Fitting a nanobody to the thioesterase THEM4

A protein surface made mostly of loops, with charged, polar and oily groups side by side, poses an awkward chemical problem. Water already satisfies its polar groups, so a binder must replace the hydrogen bonds it displaces while also matching the shape. Here that surface belongs to acyl-coenzyme A thioesterase THEM4 from Nitrospirota, and the binder is a nanobody. All structures and effects below come from comparing computed models, and none is measured.

Target: MPDPDDDSFCFVCGGGNPCGLRLTIQRDGAKVFSEFIPSGQFQGYRDIVHGGIISAVLDEMMVHAAMAESLFAVTAELRVRFKKPVRVGRPVRAEGELTRRTSRIVGGAARLIDGETGDLLAEADAKMIITIPPSLNRGLPAVP

Starting nanobody: EVQLVESGGGLVQAGGSLRLSCVASGINIDDDQLAWYRQPPGNERDWVATIDDRKTYAADSVKGRFTVSRDNAKNTLYLQMNSLEPEDTATYYCWDTDETIWGQGTLVTVSS

Predicted structure:
């Protein structure tokens, strides 16, 4: 049975989203990764991947690292550092991991690496809040 | 039942040329992002070239020597390889990134 909180329409990893990146995200121990070739439809300037797309990928990697530890977490802060242009049509590798965890907070780190040269293209860190999946949060209290 | 089948590999002397073909069946490749990869003996698979919409991209090691193209009427991806060097010896694979599908590969051997 599919996860009721996952309808395959995630912009980054949703396999059923025709407008999304449709990344396959895999686990390698405590870390997660994805290898892909960015499409021209995700460019900002000609042949350069839009910074917002890079940010979405890095955020998703950290969320998936949390899910790999059976945590449902939502991003509260995301900081992205862009090191080199990410070129359309060139393979890249995205990686994510958790850096810290308390009862309510999980920290993440992610990076994007050129698949041919190994150069660091971008990196990010995030503060994520551990919470309850929406499908398990029935009977929500009235919002003021 | 989606398949990609590479052909056109063989033995060639350094400085020579080959054209590889990758015929798709079970899908239409018109709008897909397609790529060539190669795996040298005893090494990992390396990216060679990508065709995406109206643009092509190539790895630095093959830029100017290899050209990727497609013929939508024949549902076929091509790799034109010129000025071949012994370091180009590898099994060459095509890959449809939109369908996440690999071909079976075709061996290219470049002798000195």
């Amino acid at each position: 049975m599919p996860d009721p909180d996952d309808d395959s329409f995630c912009f980054v990893c949703g396999g059923g989203n025709p407008c999304g990146l449709r990344l396959t995200i895999q686990r390698d121990g405590a870390k997660v990764f994805s290898e892909f070739i960015p499409s021209g439809q995700f460019q900002g300037y000609r042949d350069i991947v839009h910074g917002g797309i890079i940010s979405a990928v890095l955020d998703e990697m950290m969320v998936h690292a949390a899910m790999a530890e059976s945590l449902f977490a939502v991003t509260a802060e995301l900081r992205v550092r862009f090191k080199k242009p990410v070129r359309v049509g060139r393979p890249v590798r995205a990686e994510g991991e958790l850096t810290r965890r308390t009862s309510r907070i999980v920290g993440g780190a992610a990076r994007l690496i050129d698949g041919e040269t190994g150069d660091l293209l971008a990196e990010a860190d995030a503060k994520m809040i551990i919470t309850i999946p929406p499908s398990l949060n029935r009977g929500l209290p009235a919002v003021p | 039942e989606v398949q990609l089948v590479e052909s056109g590999g063989g033995l060639v002397q350094a400085g020579g040329s080959l054209r590889l073909s990758c015929v798709a069946s079970g899908i239409n490749i018109d709008d897909d992002q397609l790529a060539w990869y190669r795996q040298p003996p005893g090494n990992e698979r390396d990216w060679v070239a990508t065709i995406d919409d109206r643009k092509t991209y190539a790895a630095d090691s093959v830029k100017g020597r290899f050209t990727v193209s497609r013929d939508n009427a024949k549902n076929t991806l091509y790799l034109q390889m010129n000025s071949l060097e012994p370091e180009d010896t590898a099994t060459y694979y095509c890959w449809d990134t939109d369908e996440t599908i690999w071909g079976q590969g075709t061996l290219v051997t470049v002798s000195s």

Residues are numbered sequentially along each chain, without an antibody numbering scheme. Each mutant is made from the current lead, the best design so far, and compared with it. The starting nanobody, which the model cannot place reliably on the target, is the first lead.

What happens when K55D and Y57R are made together in the binder's CDR2 loop?

Result: The modelled interaction gets weaker. One mutation reverses a charge and the other replaces an aromatic ring with a cation, but neither design has a dependable placement, so contacts cannot explain the decline.

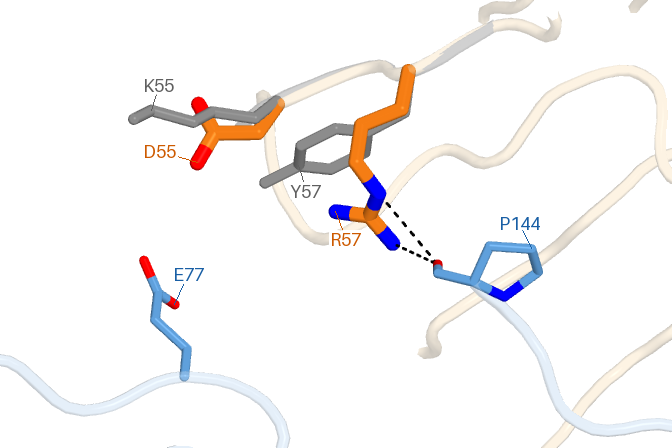
K55D and Y57R with target Glu77 and Pro144, the old binder overlaid on the new pose, showing old side chains in gray, new ones in orange and target residues in blue. Dashes in these pictures mark polar contacts in a single prediction; a bond that most other predictions lack is treated as absent in the text.

How does Y57S in CDR2 fare alongside T97E in CDR3?

Result: This pair also weakens the modelled interaction. The binder loses a ring and gains an acid, yet its position stays uncertain, leaving no contacts to interpret. The starting design remains the lead.

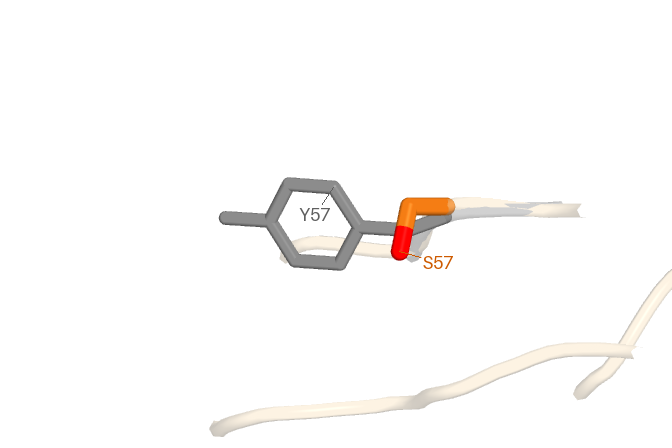
Y57S, with the old binder overlaid on the new pose and no target residue near enough to draw.

What follows from D52E and K55R, which keep both CDR2 charges but extend their reach?

Result: The modelled interaction becomes far stronger, and a defined pose appears. The binder's Glu52 rests against target Ser39 and hydrogen-bonds to it and to the Gly40 backbone. Its Arg55 forms a salt bridge with target Asp47 and a hydrogen bond with Gln43, despite the like charge of Arg46 nearby. Longer side chains plausibly reach partners that shorter ones miss, though the credit cannot be divided here. Both mutations enter the current lead.

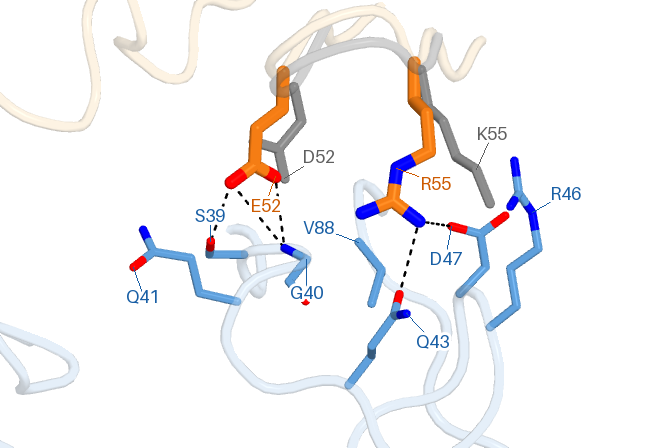
D52E and K55R with target Ser39, Gly40, Gln43, Arg46 and Asp47.

What does R55S do to this CDR2 position?

Result: The modelled interaction weakens. Serine makes no lasting contact, giving up the links to target Asp47 and Gln43. Those apparently outweigh any repulsion from target Arg46, so the binder keeps Arg55.

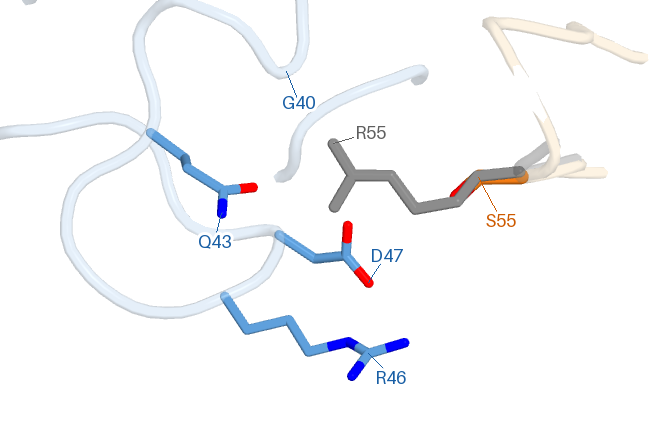
R55S with target Gly40, Gln43, Arg46 and Asp47.

How does CDR2 respond to T50G with Y57S?

Result: The modelled interaction is much weaker, and the pose becomes unreliable. In the lead, binder Thr50 lies against target Gly89 and hydrogen-bonds to its backbone, while binder Tyr57 covers Asp47, Val88 and Gly89 and hydrogen-bonds to Asp47. Shrinking both probably leaves this patch uncovered, although either could be chiefly responsible.

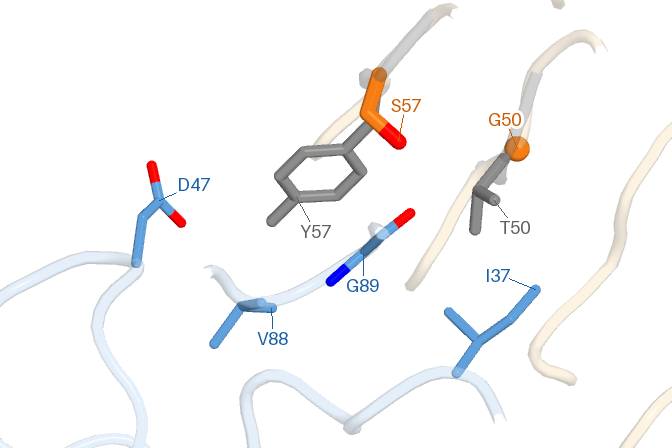
T50G and Y57S overlaid on the earlier pose, with target Ile37, Asp47, Val88 and Gly89.

What is the effect of placing lysines in CDR2 and CDR3 with R55K and T97K?

Result: A weaker modelled interaction follows. Binder Lys55 keeps the salt bridge to target Asp47 but lacks arginine's hydrogen bond to Gln43. Binder Thr97 only grazes target Ile37, whereas Lys97 brings positive charge near target Arg22. Either change could cost more than is gained from a new salt bridge between binder Asp98 and that arginine. The lead is unchanged.

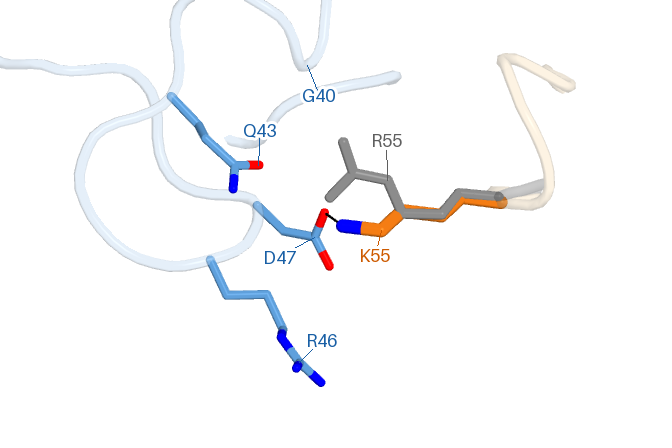
R55K with target Gly40, Gln43, Arg46 and Asp47.

Does T100N in CDR3 make a difference?

Result: The modelled interaction gets stronger. Binder Thr100 has no persistent partner, but Asn100 hydrogen-bonds to target Thr24. The amide carries its polar atoms farther from the backbone, which probably lets it span the gap. T100N is carried forward.

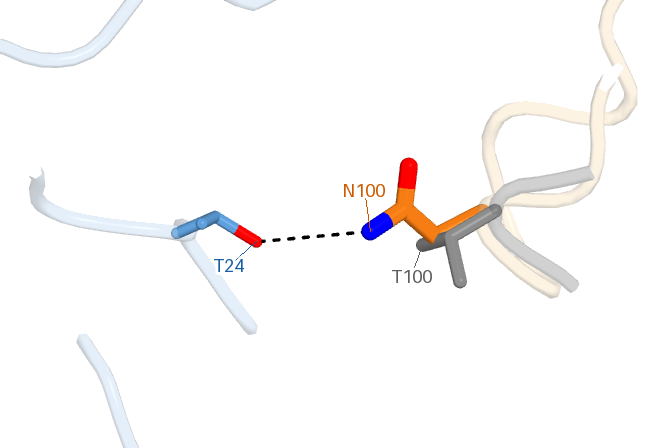
T100N with target Thr24.

What comes of Q33N in CDR1 together with Y57A in CDR2?

Result: The modelled interaction weakens sharply, and no trustworthy pose remains. The lead's Gln33 lies against target Ile37 and hydrogen-bonds to the backbone of Ile37 and Pro38. Asparagine may be too short for this, while alanine lacks both the ring and the hydroxyl of binder Tyr57. The two effects cannot be separated.

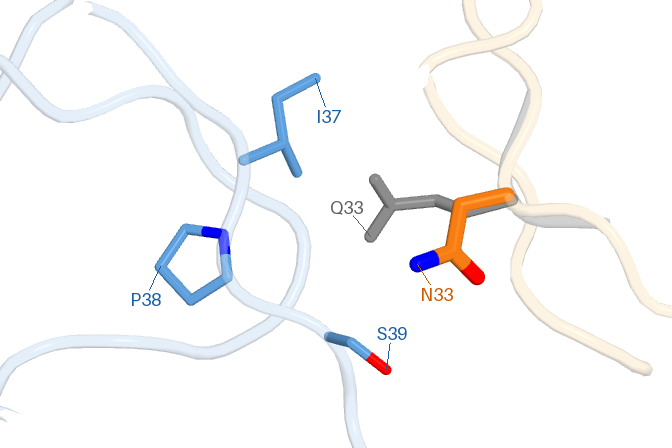
Q33N overlaid on the earlier pose, with target Ile37, Pro38 and Ser39.

How does the more hydrophobic side chain of T97L fare in CDR3?

Result: It makes the modelled interaction weaker. Binder Leu97 does settle against target Ile37, as does the binder's own Tyr37. However, binder Gln33 and Trp95 lose their packing against that isoleucine, and binder Asn100 loses its bond to target Thr24. Leucine seems to gain its contact by displacing more useful ones, so Thr97 stays.

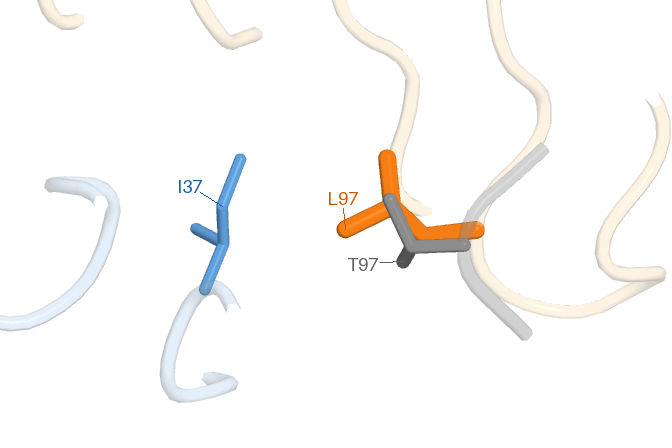
T97L with target Ile37.

What about L34M in CDR1 combined with A58Y in CDR2?

Result: The modelled interaction is essentially unchanged. Neither leucine nor methionine at binder position 34 engages the target consistently, and tyrosine at 58 merely brushes target Arg90, as alanine does. The added bulk appears to find no partner, and neither mutation is kept.

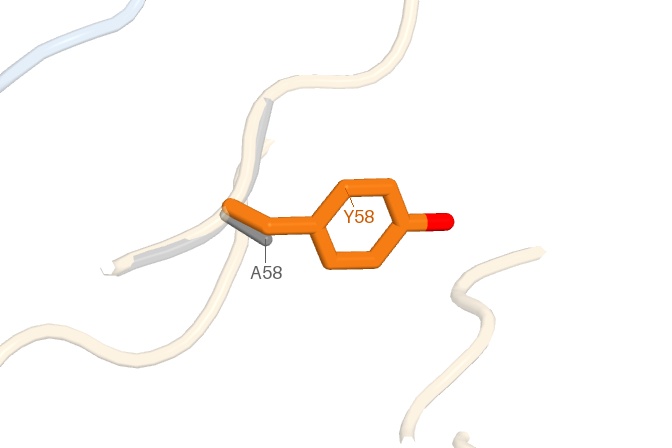
A58Y, with no target residue near enough to draw.

What does Q33S alone do in CDR1?

Result: The modelled interaction gets far weaker. Serine is polar, but it retains neither glutamine's packing against target Ile37 nor its bonds to the backbone of Ile37 and Pro38. This single mutation shows that binder position 33 matters in its own right, probably in part through reach.

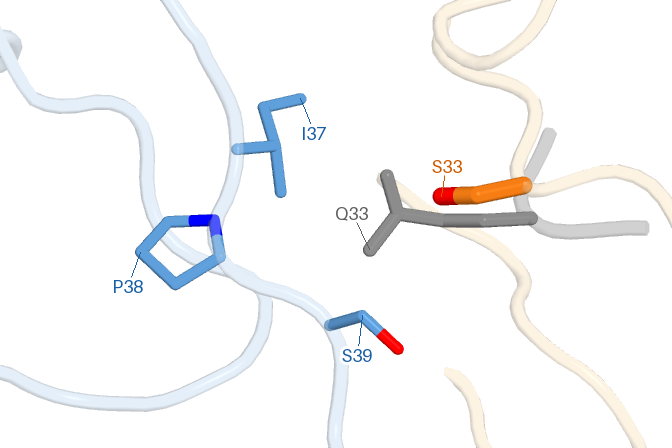
Q33S with target Ile37, Pro38 and Ser39.

How does E52A in CDR2 compare with the current lead?

Result: A much weaker modelled interaction emerges, with no settled pose. Alanine has no carboxylate to accept hydrogen bonds from target Ser39 and the Gly40 backbone. Binder Glu52 therefore looks like an anchor for the whole arrangement.

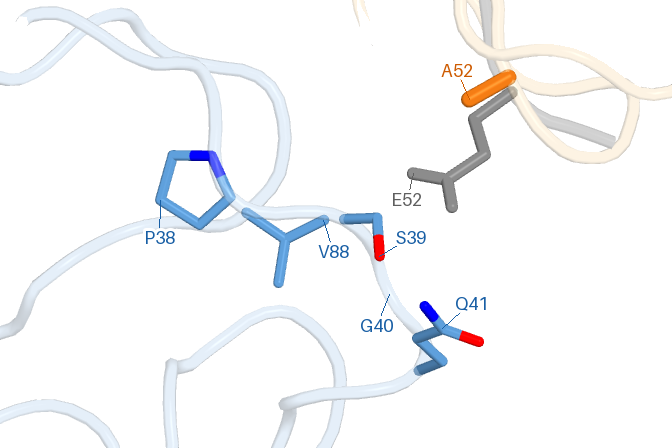
E52A with target Pro38, Ser39, Gly40, Gln41 and Val88.

What happens when D31N in CDR1 and D98T in CDR3 each remove an acid?

Result: The modelled interaction strengthens. Binder Asp98 has only a glancing contact with target Arg22, whereas Thr98 hydrogen-bonds to it through its own backbone. Binder position 31 has no regular contact before or after. The new bond is a plausible cause, but neither mutation is tested alone. Both join the current lead.

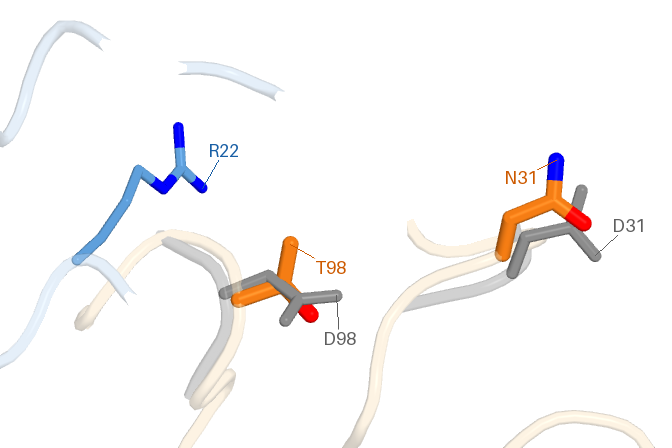
D31N and D98T with target Arg22.

What does an aromatic ring do in CDR3, with T97Y?

Result: It leaves the modelled interaction far weaker. Binder Tyr97 reaches target Phe36, but the backbone of binder Ala58 loses its hydrogen bond to target Arg90. As with leucine, a larger side chain here gains a local contact while another is lost elsewhere, suggesting that it shifts the binder.

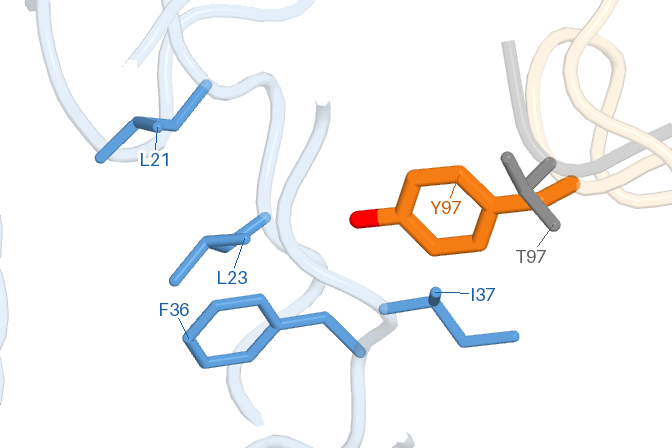
T97Y with target Leu21, Leu23, Phe36 and Ile37.

How do Q33Y in CDR1 and Y57N in CDR2 work out together?

Result: The modelled interaction weakens greatly, and the placement becomes uncertain. Tyrosine may fit poorly where binder Gln33 meets target Ile37 and Pro38, and asparagine offers less surface than binder Tyr57 to target Val88 and Gly89. Either could account for the loss.

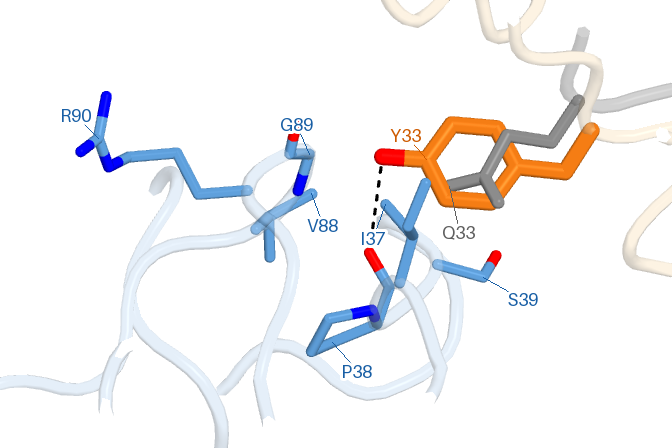
Q33Y with target Ile37, Pro38, Ser39, Val88, Gly89 and Arg90.

What if Y57N is paired with T50R, also in CDR2?

Result: Again the modelled interaction is much weaker, without a credible pose. Arginine may be too long for the spot where binder Thr50 meets target Gly89, but the ring of binder Tyr57 is removed too, so the cause stays open.

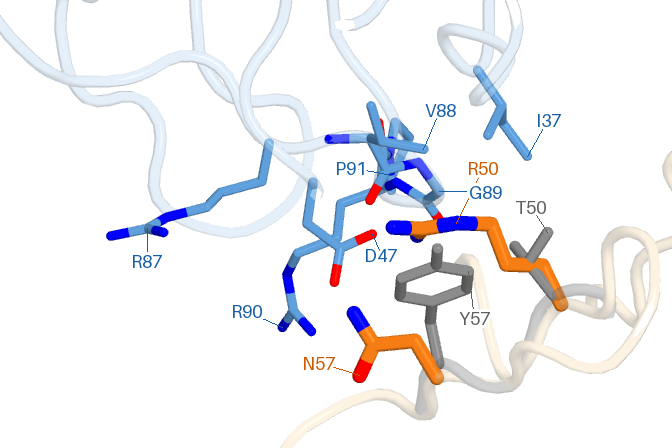
T50R and Y57N overlaid on the earlier pose, with target Asp47, Arg87, Val88, Gly89 and Arg90.

How does Q33F in CDR1 perform by itself?

Result: The modelled interaction becomes far weaker. Binder Phe33 lies against target Ile37, Pro38 and Ser39, but its ring cannot make glutamine's hydrogen bond to the Pro38 backbone. Binder Thr50 also loses its packing against target Gly89. Taken with serine, this suggests that position 33 needs both suitable length and a hydrogen-bonding tip.

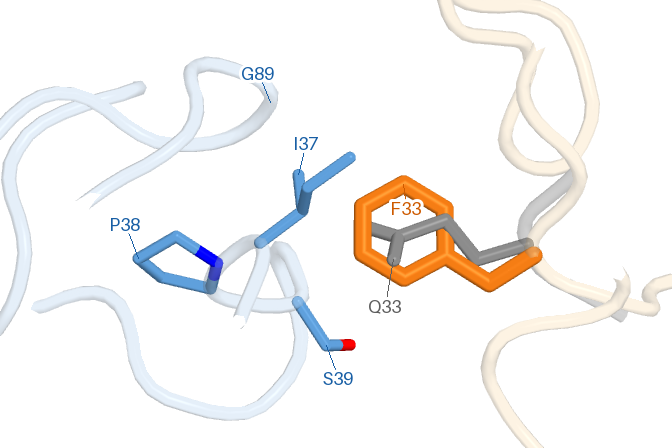
Q33F with target Ile37, Pro38, Ser39 and Gly89.

The best design overall carries D31N, D52E, K55R, D98T and T100N. Its modelled interaction is far stronger than that of the start, though the predicted interface is only moderately certain.

Final nanobody: EVQLVESGGGLVQAGGSLRLSCVASGINIDNDQLAWYRQPPGNERDWVATIEDRRTYAADSVKGRFTVSRDNAKNTLYLQMNSLEPEDTATYYCWDTTENIWGQGTLVTVSS

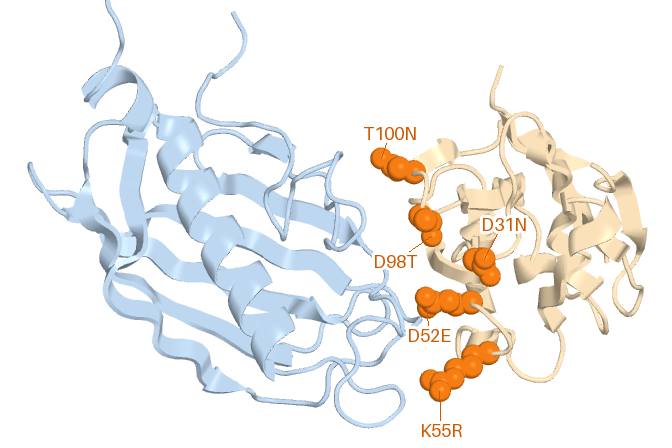
The final complex, with the target in pale blue, the binder in pale orange and side chains that differ from the start as orange spheres.

The predictions favor a binder with polar side chains long enough to reach this target's loops. The clearest preferences are binder Gln33 against target Ile37 and Pro38, Glu52 against Ser39 and Gly40, and Arg55 against Gln43 and Asp47. They also favor keeping the small hydroxyl of binder Thr50 and the ring of Tyr57 over the target's Val88 and Gly89 patch, although these positions are only tested in double mutants.

In CDR3, the predictions favor an amide at 100 for target Thr24, a compact threonine at 97 and, less certainly, Thr98 beside target Arg22. Binder Trp95 adds packing against target Ile37, and framework Trp47 against Arg90, Pro91 and Glu116, but neither is varied. The changes to avoid are truncating positions 33, 52 or 55, putting a ring at 33 and adding bulk at 97, since new packing at those last two positions comes with lost contacts elsewhere.